# Substitutions in a two-helix minibinder against a phage tyrosine phosphatase domain

The binder covers a surface made mostly of loops, with an acidic stretch, several exposed hydrophobic side chains and a few basic ones. That surface belongs to a tyrosine specific protein phosphatases domain-containing protein from unclassified Caudoviricetes. All structures and outcomes here come from computation, not experiment.

Target sequence: MRRVKFYSRLAAQALTDESYIISIRCPEQDVKFVREHKAVLVLVFDDVEDYVDNRYQMFDYVHADKILTFIDKIPDGETLIVHCEAGVSRSAAVAKFLQGIGWEVKTDRFCNGKLDMANGRVYGMLRTVHYSRSKNEA

Starting binder, 63 residues: ESLEEQFVRLKFESARLQREIREAREAGDTEALERLLDEYRRTKRQLAEVSAAYQEGQFAAFQ

Here is the predicted structure of the unmutated complex.
């Protein structure tokens, strides 16, 4: 079984276990990990659900496709770390999606497992793209 | 009001503002749209501040 934790930026940066990481950042944000990790997918988008104006980058299908491609590389038994700034909305949405497709959400001192504030656009679009890909593969 | 409660309230306000911005744009109400966009930016800044404070409190609790 593959497992997921979702962290704030600060918790992810301090992570000493060599990990697979999805790093969700704001534009021009500098994120520096204390060590080199197994693989890092960097995504840049804001915590928005609908169009506001051009200063805010929305999650779109390109981001979803990159996530789905990245997680296909993760071996069974591994744990994926997903982080954003707060570790509450964007990263939780990825974890919520993964839980819905059979991953185990794990908790620790930095991940309380709460999915109630998950970004609805991220969650919904991941499901849409995932099931589109699964249909095409069948 | 705890930091967690502030975060939840601000997330709820953010969602409301996104809806009102869509409605103002659809109505062509440019005065309301400008006001709502300014309010949205302030709400997002407050969310960032509350999130940063909460994270610092979490690390301080684990010496």
């Amino acid at each position: 079984m593959r497992r997921v934790k979702f962290y704030s930026r600060l918790a992810a940066q301090a992570l000493t276990d060599e990990s697979y990481i999805i790093s969700i950042r704001c534009p021009e944000q500098d994120v520096k990990f204390v060590r080199e990790h197994k693989a890092v997918l960097v995504l840049v988008f804001d915590d928005v659900e609908d169009y506001v104006d051009n200063r805010y980058q929305m999650f779109d299908y390109v981001h979803a496709d990159k996530i789905l491609t990245f997680i296909d590389k993760i071996p069974d038994g591994e744990t994926l770390i997903v982080h954003c700034e707060a570790g509450v909305s964007r990263s939780a949405a990825v974890a919520k999606f993964l839980q819905g497709i059979g991953w185990e959400v794990k908790t620790d001192r930095f991940c309380n497992g709460k999915l109630d504030m998950a970004n609805g656009r991220v969650y919904g679009m991941l499901r849409t793209v995932h099931y589109s890909r699964s249909k095409n593969e069948a | 009001e705890s930091l967690e409660e502030q975060f939840v309230r601000l997330k709820f306000e953010s969602a409301r503002l996104q809806r009102e911005i869509r409605e103002a744009r659809e109505a062509g109400d440019t005065e309301a749209l400008e006001r709502l966009l300014d309010e949205y930016r302030r709400t997002k800044r407050q969310l960032a501040e509350v999130s940063a404070a909460y994270q610092e409190g979490q690390f301080a609790a684990f010496q």

On the binder's first helix, Phe7 lies against target Ala86 and Val88, Val8 and Lys11 meet target Met117, and Gln18, Arg22 and Arg25 follow the target's acidic loop, Asp47 to Tyr56. The second helix also grips this loop, then reaches target Arg109 and Phe110. Each variant is built on and compared with the reference, the best design so far, which is initially the starting binder.

## Glu4 to Asp, Tyr40 to Arg, Gln58 to Asp

The predicted result of these substitutions is far poorer binding. No reliable bound arrangement emerges, so the new contacts are unknown. In the reference, binder Glu4 forms a salt bridge with target Lys114, Tyr40 rests on target Val52 and Tyr56, and Gln58 only grazes the target. Arginine may suit that hydrophobic patch poorly, but its effect is not isolated.

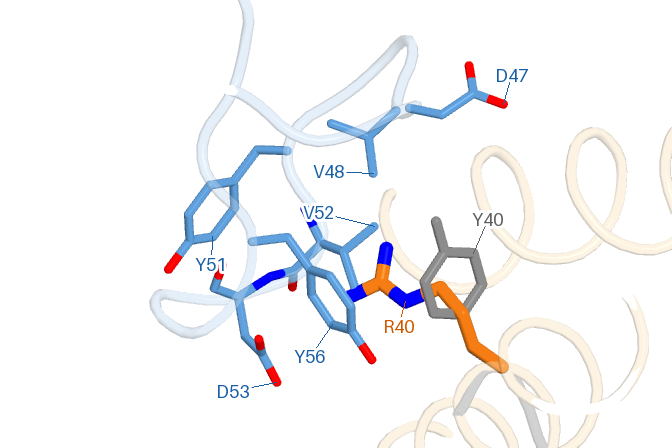
Tyr40 to Arg, laid onto the reference pose near target Val52 and Tyr56, with the old side chain gray, the new one orange and target residues blue. Dashes in these pictures mark polar contacts in a single prediction; only those that persist from model to model count as bonds in the text.

## Val8 to Arg, Arg41 to Ala, Ala52 to Glu

The binder bearing this set is predicted to engage the target more tightly than the reference does. Arg8 keeps valine's contact with target Met117 and adds a salt bridge to Asp116, despite the nearby positive charge of target Lys114. Ala41 removes a like charge from beside target Arg55, while Glu52 makes no lasting contact. Better charge matching is a plausible cause, and all three substitutions are carried forward.

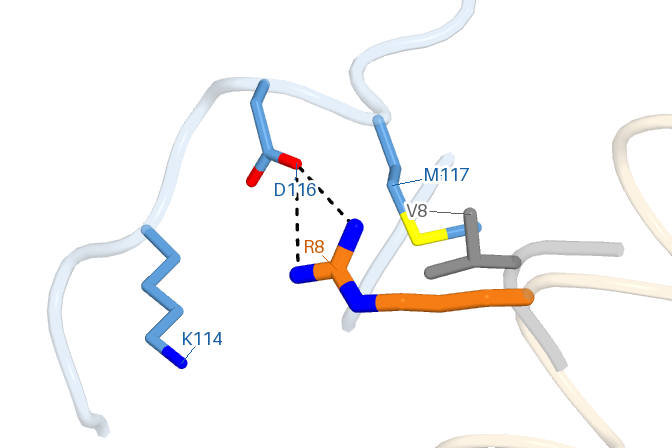
Val8 to Arg beside target Lys114, Asp116 and Met117.

## Arg25 to Tyr, Tyr40 to Val, Ser51 to His

After these changes, the binder is expected to hold the target far more loosely, and it cannot be placed with confidence. In the reference, Arg25 lies against target Tyr51 and hydrogen bonds to the Val52 backbone, Tyr40 covers target Val52 and Tyr56, and Ser51 is marginal. Disturbing two contacts with the same loop may explain the loss.

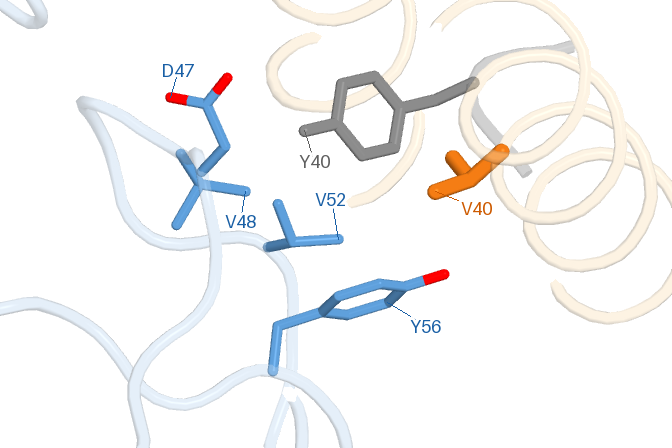
Tyr40 to Val with target Asp47, Val48, Val52 and Tyr56.

## Lys11 to His

With Lys11 to His, predicted binding stays about level. Histidine keeps the contact with target Met117 but gives up salt bridges to Asp47 and Glu49 and a hydrogen bond to Ser89. Binder Phe12 now reaches target Met117, which may partly compensate. The reference is unchanged.

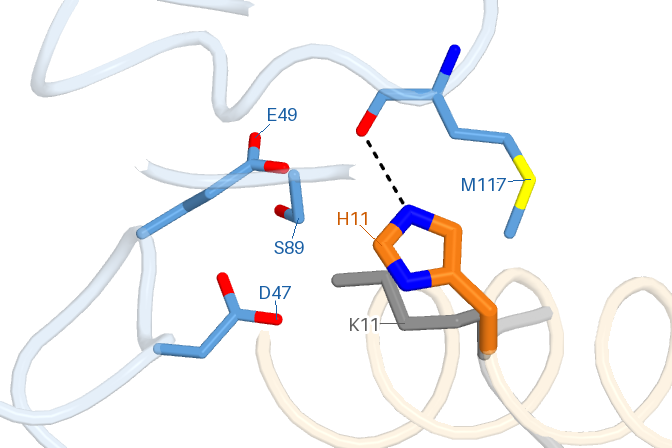
Lys11 to His among target Asp47, Glu49, Ser89 and Met117.

## Lys11 to His, Glu20 to Leu, Leu47 to Lys

Taken together, these substitutions leave computed binding essentially unaffected. His11 again lacks lysine's salt bridges, though it hydrogen bonds to the backbone of target Met117. Binder Lys47 pairs with target Asp47, and Leu20, like the glutamate before it, has no stable partner. Gains and losses appear to cancel, and the variant is not kept.

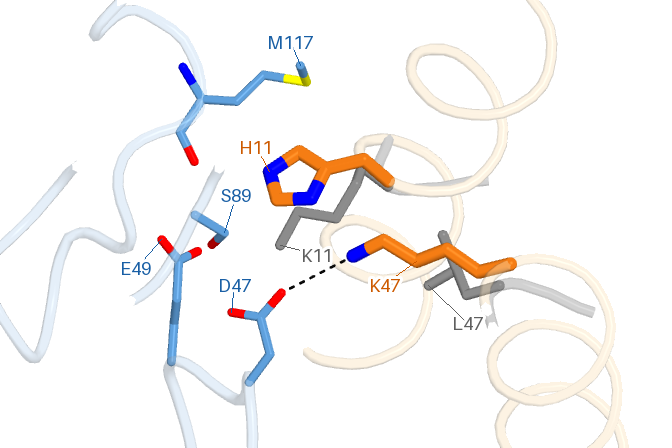
Lys11 to His and Leu47 to Lys with target Asp47, Glu49, Ser89 and Met117.

## Lys11 to His, Ala15 to Leu, Tyr40 to His

The binder carrying this combination is modelled as engaging the target more tightly. Leu15 leans on target Glu49, where alanine made no steady contact, and His40 preserves ring packing against target Val52 and Tyr56. Binder His11 and Phe12 both meet target Met117, and Lys44 gains contact with target Tyr56. Since His11 alone is neutral, the gain probably involves Leu15, His40 or the combination. This variant becomes the reference.

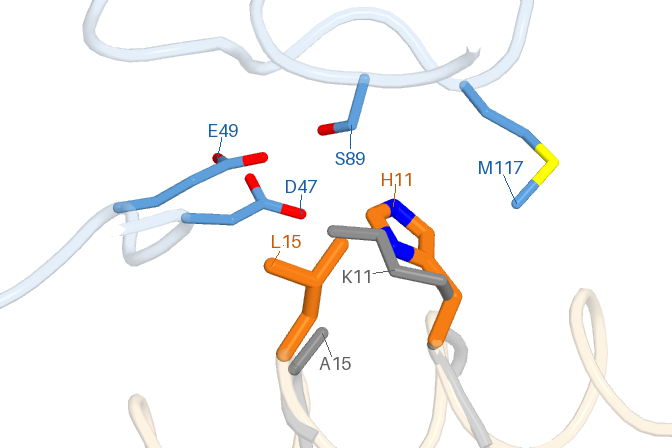
Lys11 to His and Ala15 to Leu near target Asp47, Glu49, Ser89 and Met117.

## Arg8 to Ser, Leu37 to Asn, Lys44 to Gly

After these substitutions, the predicted hold is far looser, with no dependable pose. They remove the side chains that pair with target Asp116 (Arg8), cover Val52 and Asp53 (Leu37), and bond to the Asp47 backbone (Lys44). Glycine may also destabilize the helix, but the causes cannot be separated.

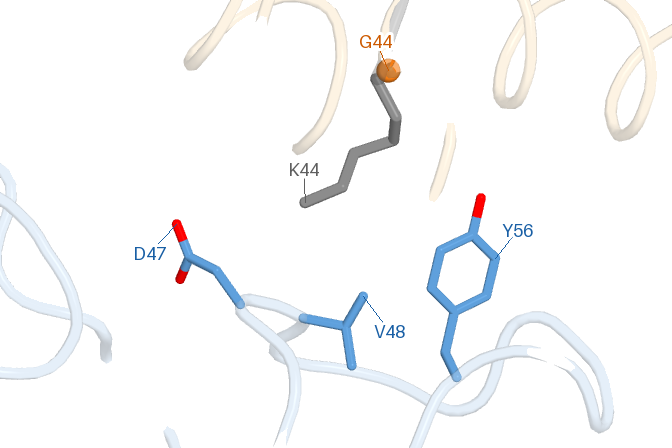
Lys44 to Gly, laid onto the reference pose, with target Asp47, Val48 and Tyr56.

## Lys44 to Leu

With Lys44 to Leu, predicted binding goes down. Leucine still touches target Tyr56 but cannot donate lysine's hydrogen bond to the backbone of target Asp47. As this is the only substitution, the lost bond is the likely cause, and Lys44 stays.

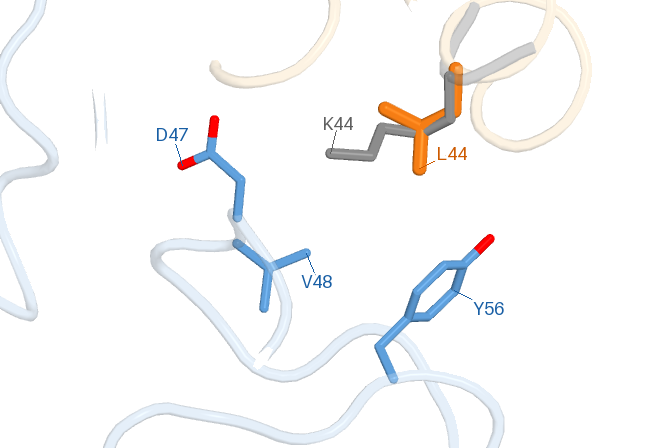
Lys44 to Leu beside target Asp47, Val48 and Tyr56.

## Arg8 to Ala

The computed outcome of Arg8 to Ala is largely unaffected binding. Alanine loses the salt bridge to target Asp116 but still contacts Met117, and binder Phe59 picks up target Ala11. The bridge therefore seems dispensable in this setting, although the reference keeps Arg8.

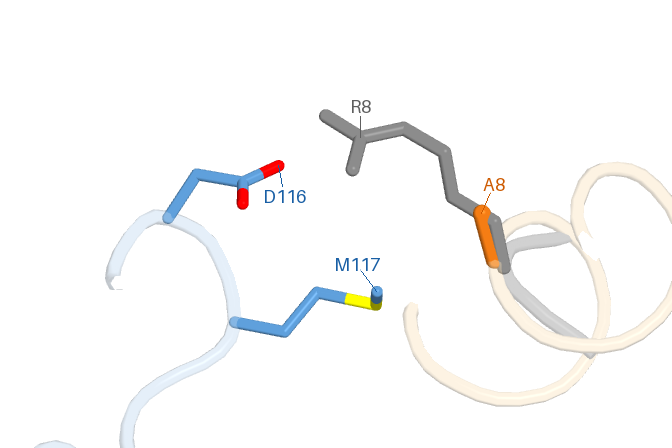
Arg8 to Ala with target Asp116 and Met117.

## Leu15 to Ile

The binder bearing Leu15 to Ile is predicted to engage about as tightly as the reference. Both isomers sit against target Glu49, suggesting that either branching pattern fits. Binder Phe59 loses contact with target Phe110 at no evident cost. Leu15 is retained.

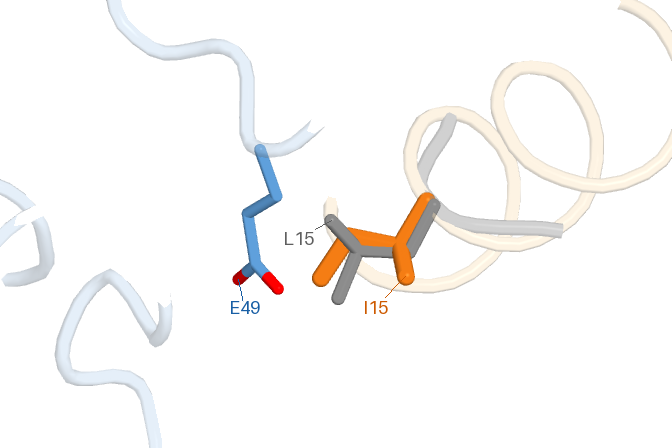
Leu15 to Ile against target Glu49.

## Arg8 to Val, Gln18 to Met, Arg25 to Val

After this set, the expected hold is far looser, and the binder's position is uncertain. In the reference, Gln18 hydrogen bonds to the backbone of target Glu49 and Asp50, and Arg25 to that of Val52. The nonpolar replacements cannot reproduce these bonds. Because position 8 tolerates alanine, the other two substitutions are the likelier causes.

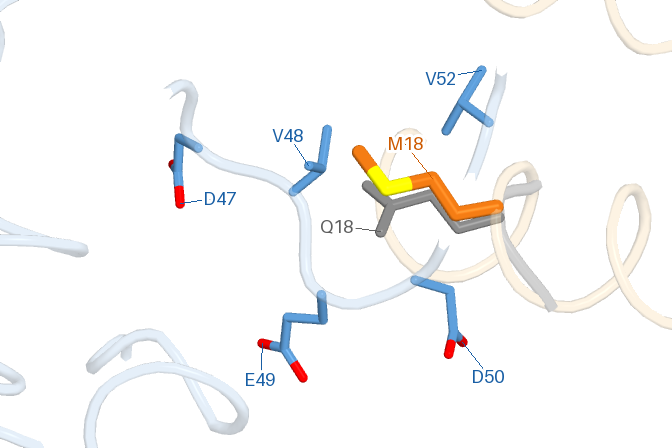
Gln18 to Met, laid onto the reference pose, with target Asp47 through Asp50 and Val52.

## Phe62 to Ala

With Phe62 to Ala, predicted binding goes up. Alanine maintains contact with target Arg109 and Phe110, and its backbone gains a hydrogen bond to Arg109. Elsewhere, binder Gln55 trades target Ser8 for Ala86, Phe59 reaches target Ala11, and Glu4 loses its bridge to target Lys114. Removing the bulky ring plausibly lets the helix end settle better. Ala62 joins the reference.

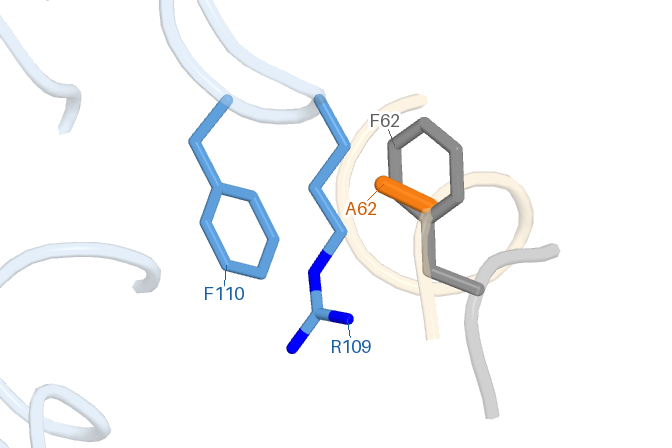
Phe62 to Ala beside target Arg109 and Phe110.

## Gln63 to Ile

On balance, Gln63 to Ile leaves modelled binding about the same. Isoleucine rests on target Phe110, which glutamine only brushes, but a contact at the potentially mobile chain end may be worth little. It is not adopted.

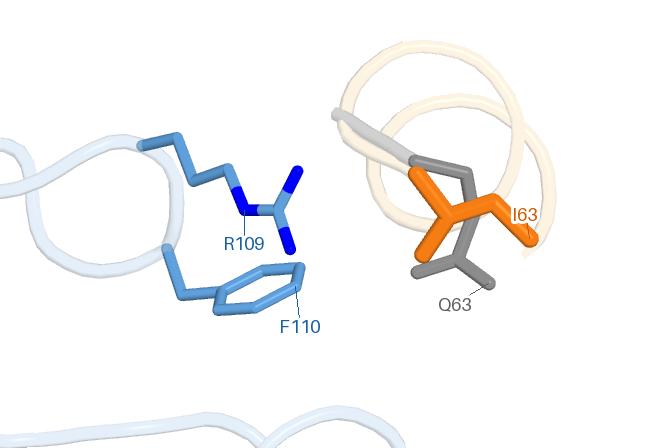
Gln63 to Ile near target Arg109 and Phe110.

## Phe7 to Asn, Phe59 to Met, Gln63 to Pro

The binder bearing these three is predicted to engage less tightly. Asn7 scarcely reaches the hydrophobic patch of target Ala86, Val88 and Met117 that phenylalanine covers. Met59 keeps target Leu10, Ala11 and Phe110 but loses Ala14, while Pro63 meets target Arg109. Reduced hydrophobic burial probably outweighs the new contacts.

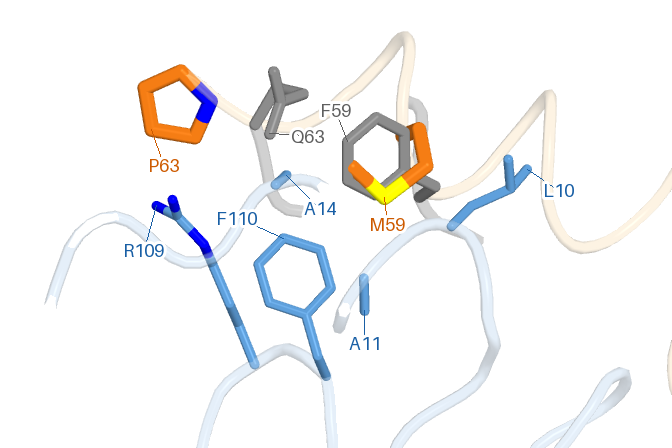
Phe59 to Met and Gln63 to Pro with target Leu10, Ala11, Ala14, Arg109 and Phe110.

## Arg8 to His, Gln55 to Met, Phe59 to Asn

After these substitutions, the computed hold is far looser. Small, polar Asn59 all but vacates the patch of target Leu10, Ala11, Ala14 and Phe110. Met55 spreads over target Ser8, Leu10, Glu85 and Ala86 but forfeits the hydrogen bond to the Ala86 backbone. His8 keeps target Met117 and loses Asp116. The missing Phe59 ring is a likely contributor, though not an isolated one.

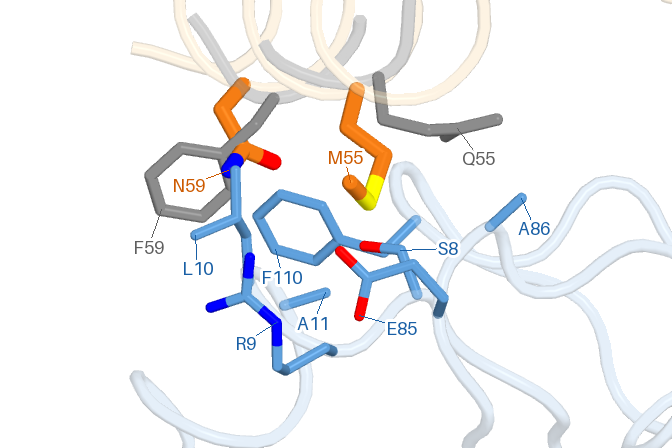
Gln55 to Met and Phe59 to Asn with target Ser8 through Ala11, Glu85, Ala86 and Phe110.

## Arg8 to Ser, Leu15 to Trp, Leu37 to Ile

With this combination, predicted binding falls. Trp15 hydrogen bonds to target Glu49 and extends to Met117 and Ala118. However, Ser8 loses target Asp116 and hardly meets Met117, Ile37 only skims target Val52 and Asp53, and binder Gln18 also loses Val52. The thinner packing seems to cost more than tryptophan supplies.

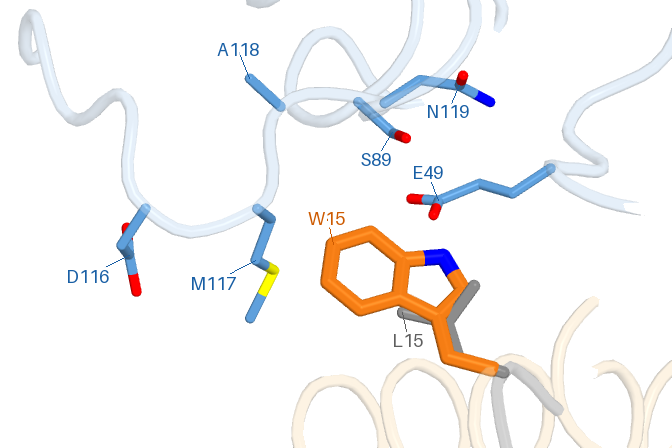
Leu15 to Trp among target Glu49, Ser89 and Asp116 through Asn119.

## Arg19 to Tyr, Arg25 to Met, His40 to Trp

The predicted result here is far poorer binding, without a trustworthy pose. Binder Arg19 has no steady contact to lose, but Met25 cannot make arginine's hydrogen bond to the backbone of target Val52. Trp40 may also be too bulky for the site on target Val52 and Tyr56. The reference stands.

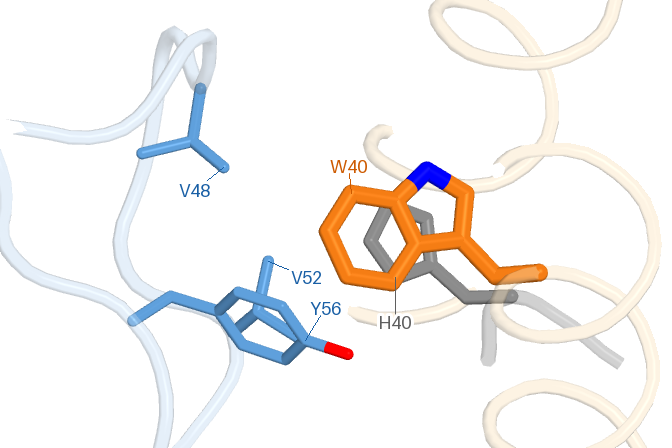
His40 to Trp beside target Val48, Val52 and Tyr56.

## The final design and what the target favors

The best design overall is the Phe62 to Ala variant: ESLEEQFRRLHFESLRLQREIREAREAGDTEALERLLDEHARTKRQLAEVSEAYQEGQFAAAQ

It also carries Val8 to Arg, Lys11 to His, Ala15 to Leu, Tyr40 to His, Arg41 to Ala and Ala52 to Glu. Its interface is modelled with confidence, and its predicted binding is far better than that of the starting binder.

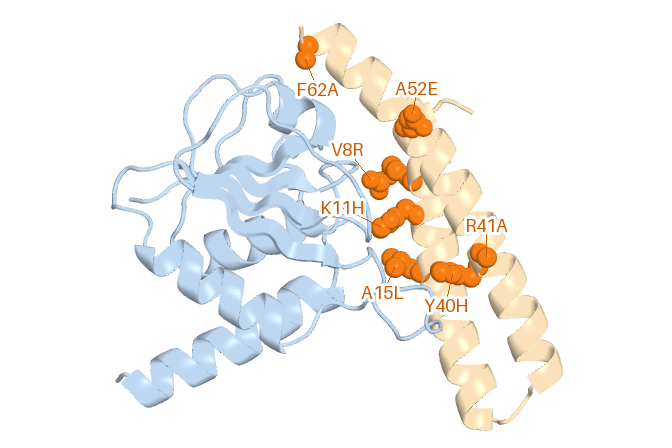
The final complex, with the target pale blue, the binder pale orange and side chains that differ from the start as orange spheres.

Along the target's acidic loop, the predictions favor side chains that hydrogen bond to the backbone: binder Gln18, Arg25 and Lys44, of which only Lys44 is tested alone. Around them, Arg22 pairs with target Asp50, leucine or isoleucine at 15 covers target Glu49, and Leu37 and a histidine or tyrosine at 40 cover target Val52. The salt bridges from positions 8 and 11 appear optional where contact with target Met117 persists.

On the hydrophobic patches, the predictions favor phenylalanine at binder positions 7 and 59, with Gln55 bonding to the target backbone nearby and a small alanine at 62. They weigh against nonpolar replacements for the backbone-bonding residues, small polar residues at 7 or 59, and possibly a positive charge beside target Arg55. Most of these cautions rest on grouped substitutions, so they are less certain than the preferences for Lys44 and Ala62.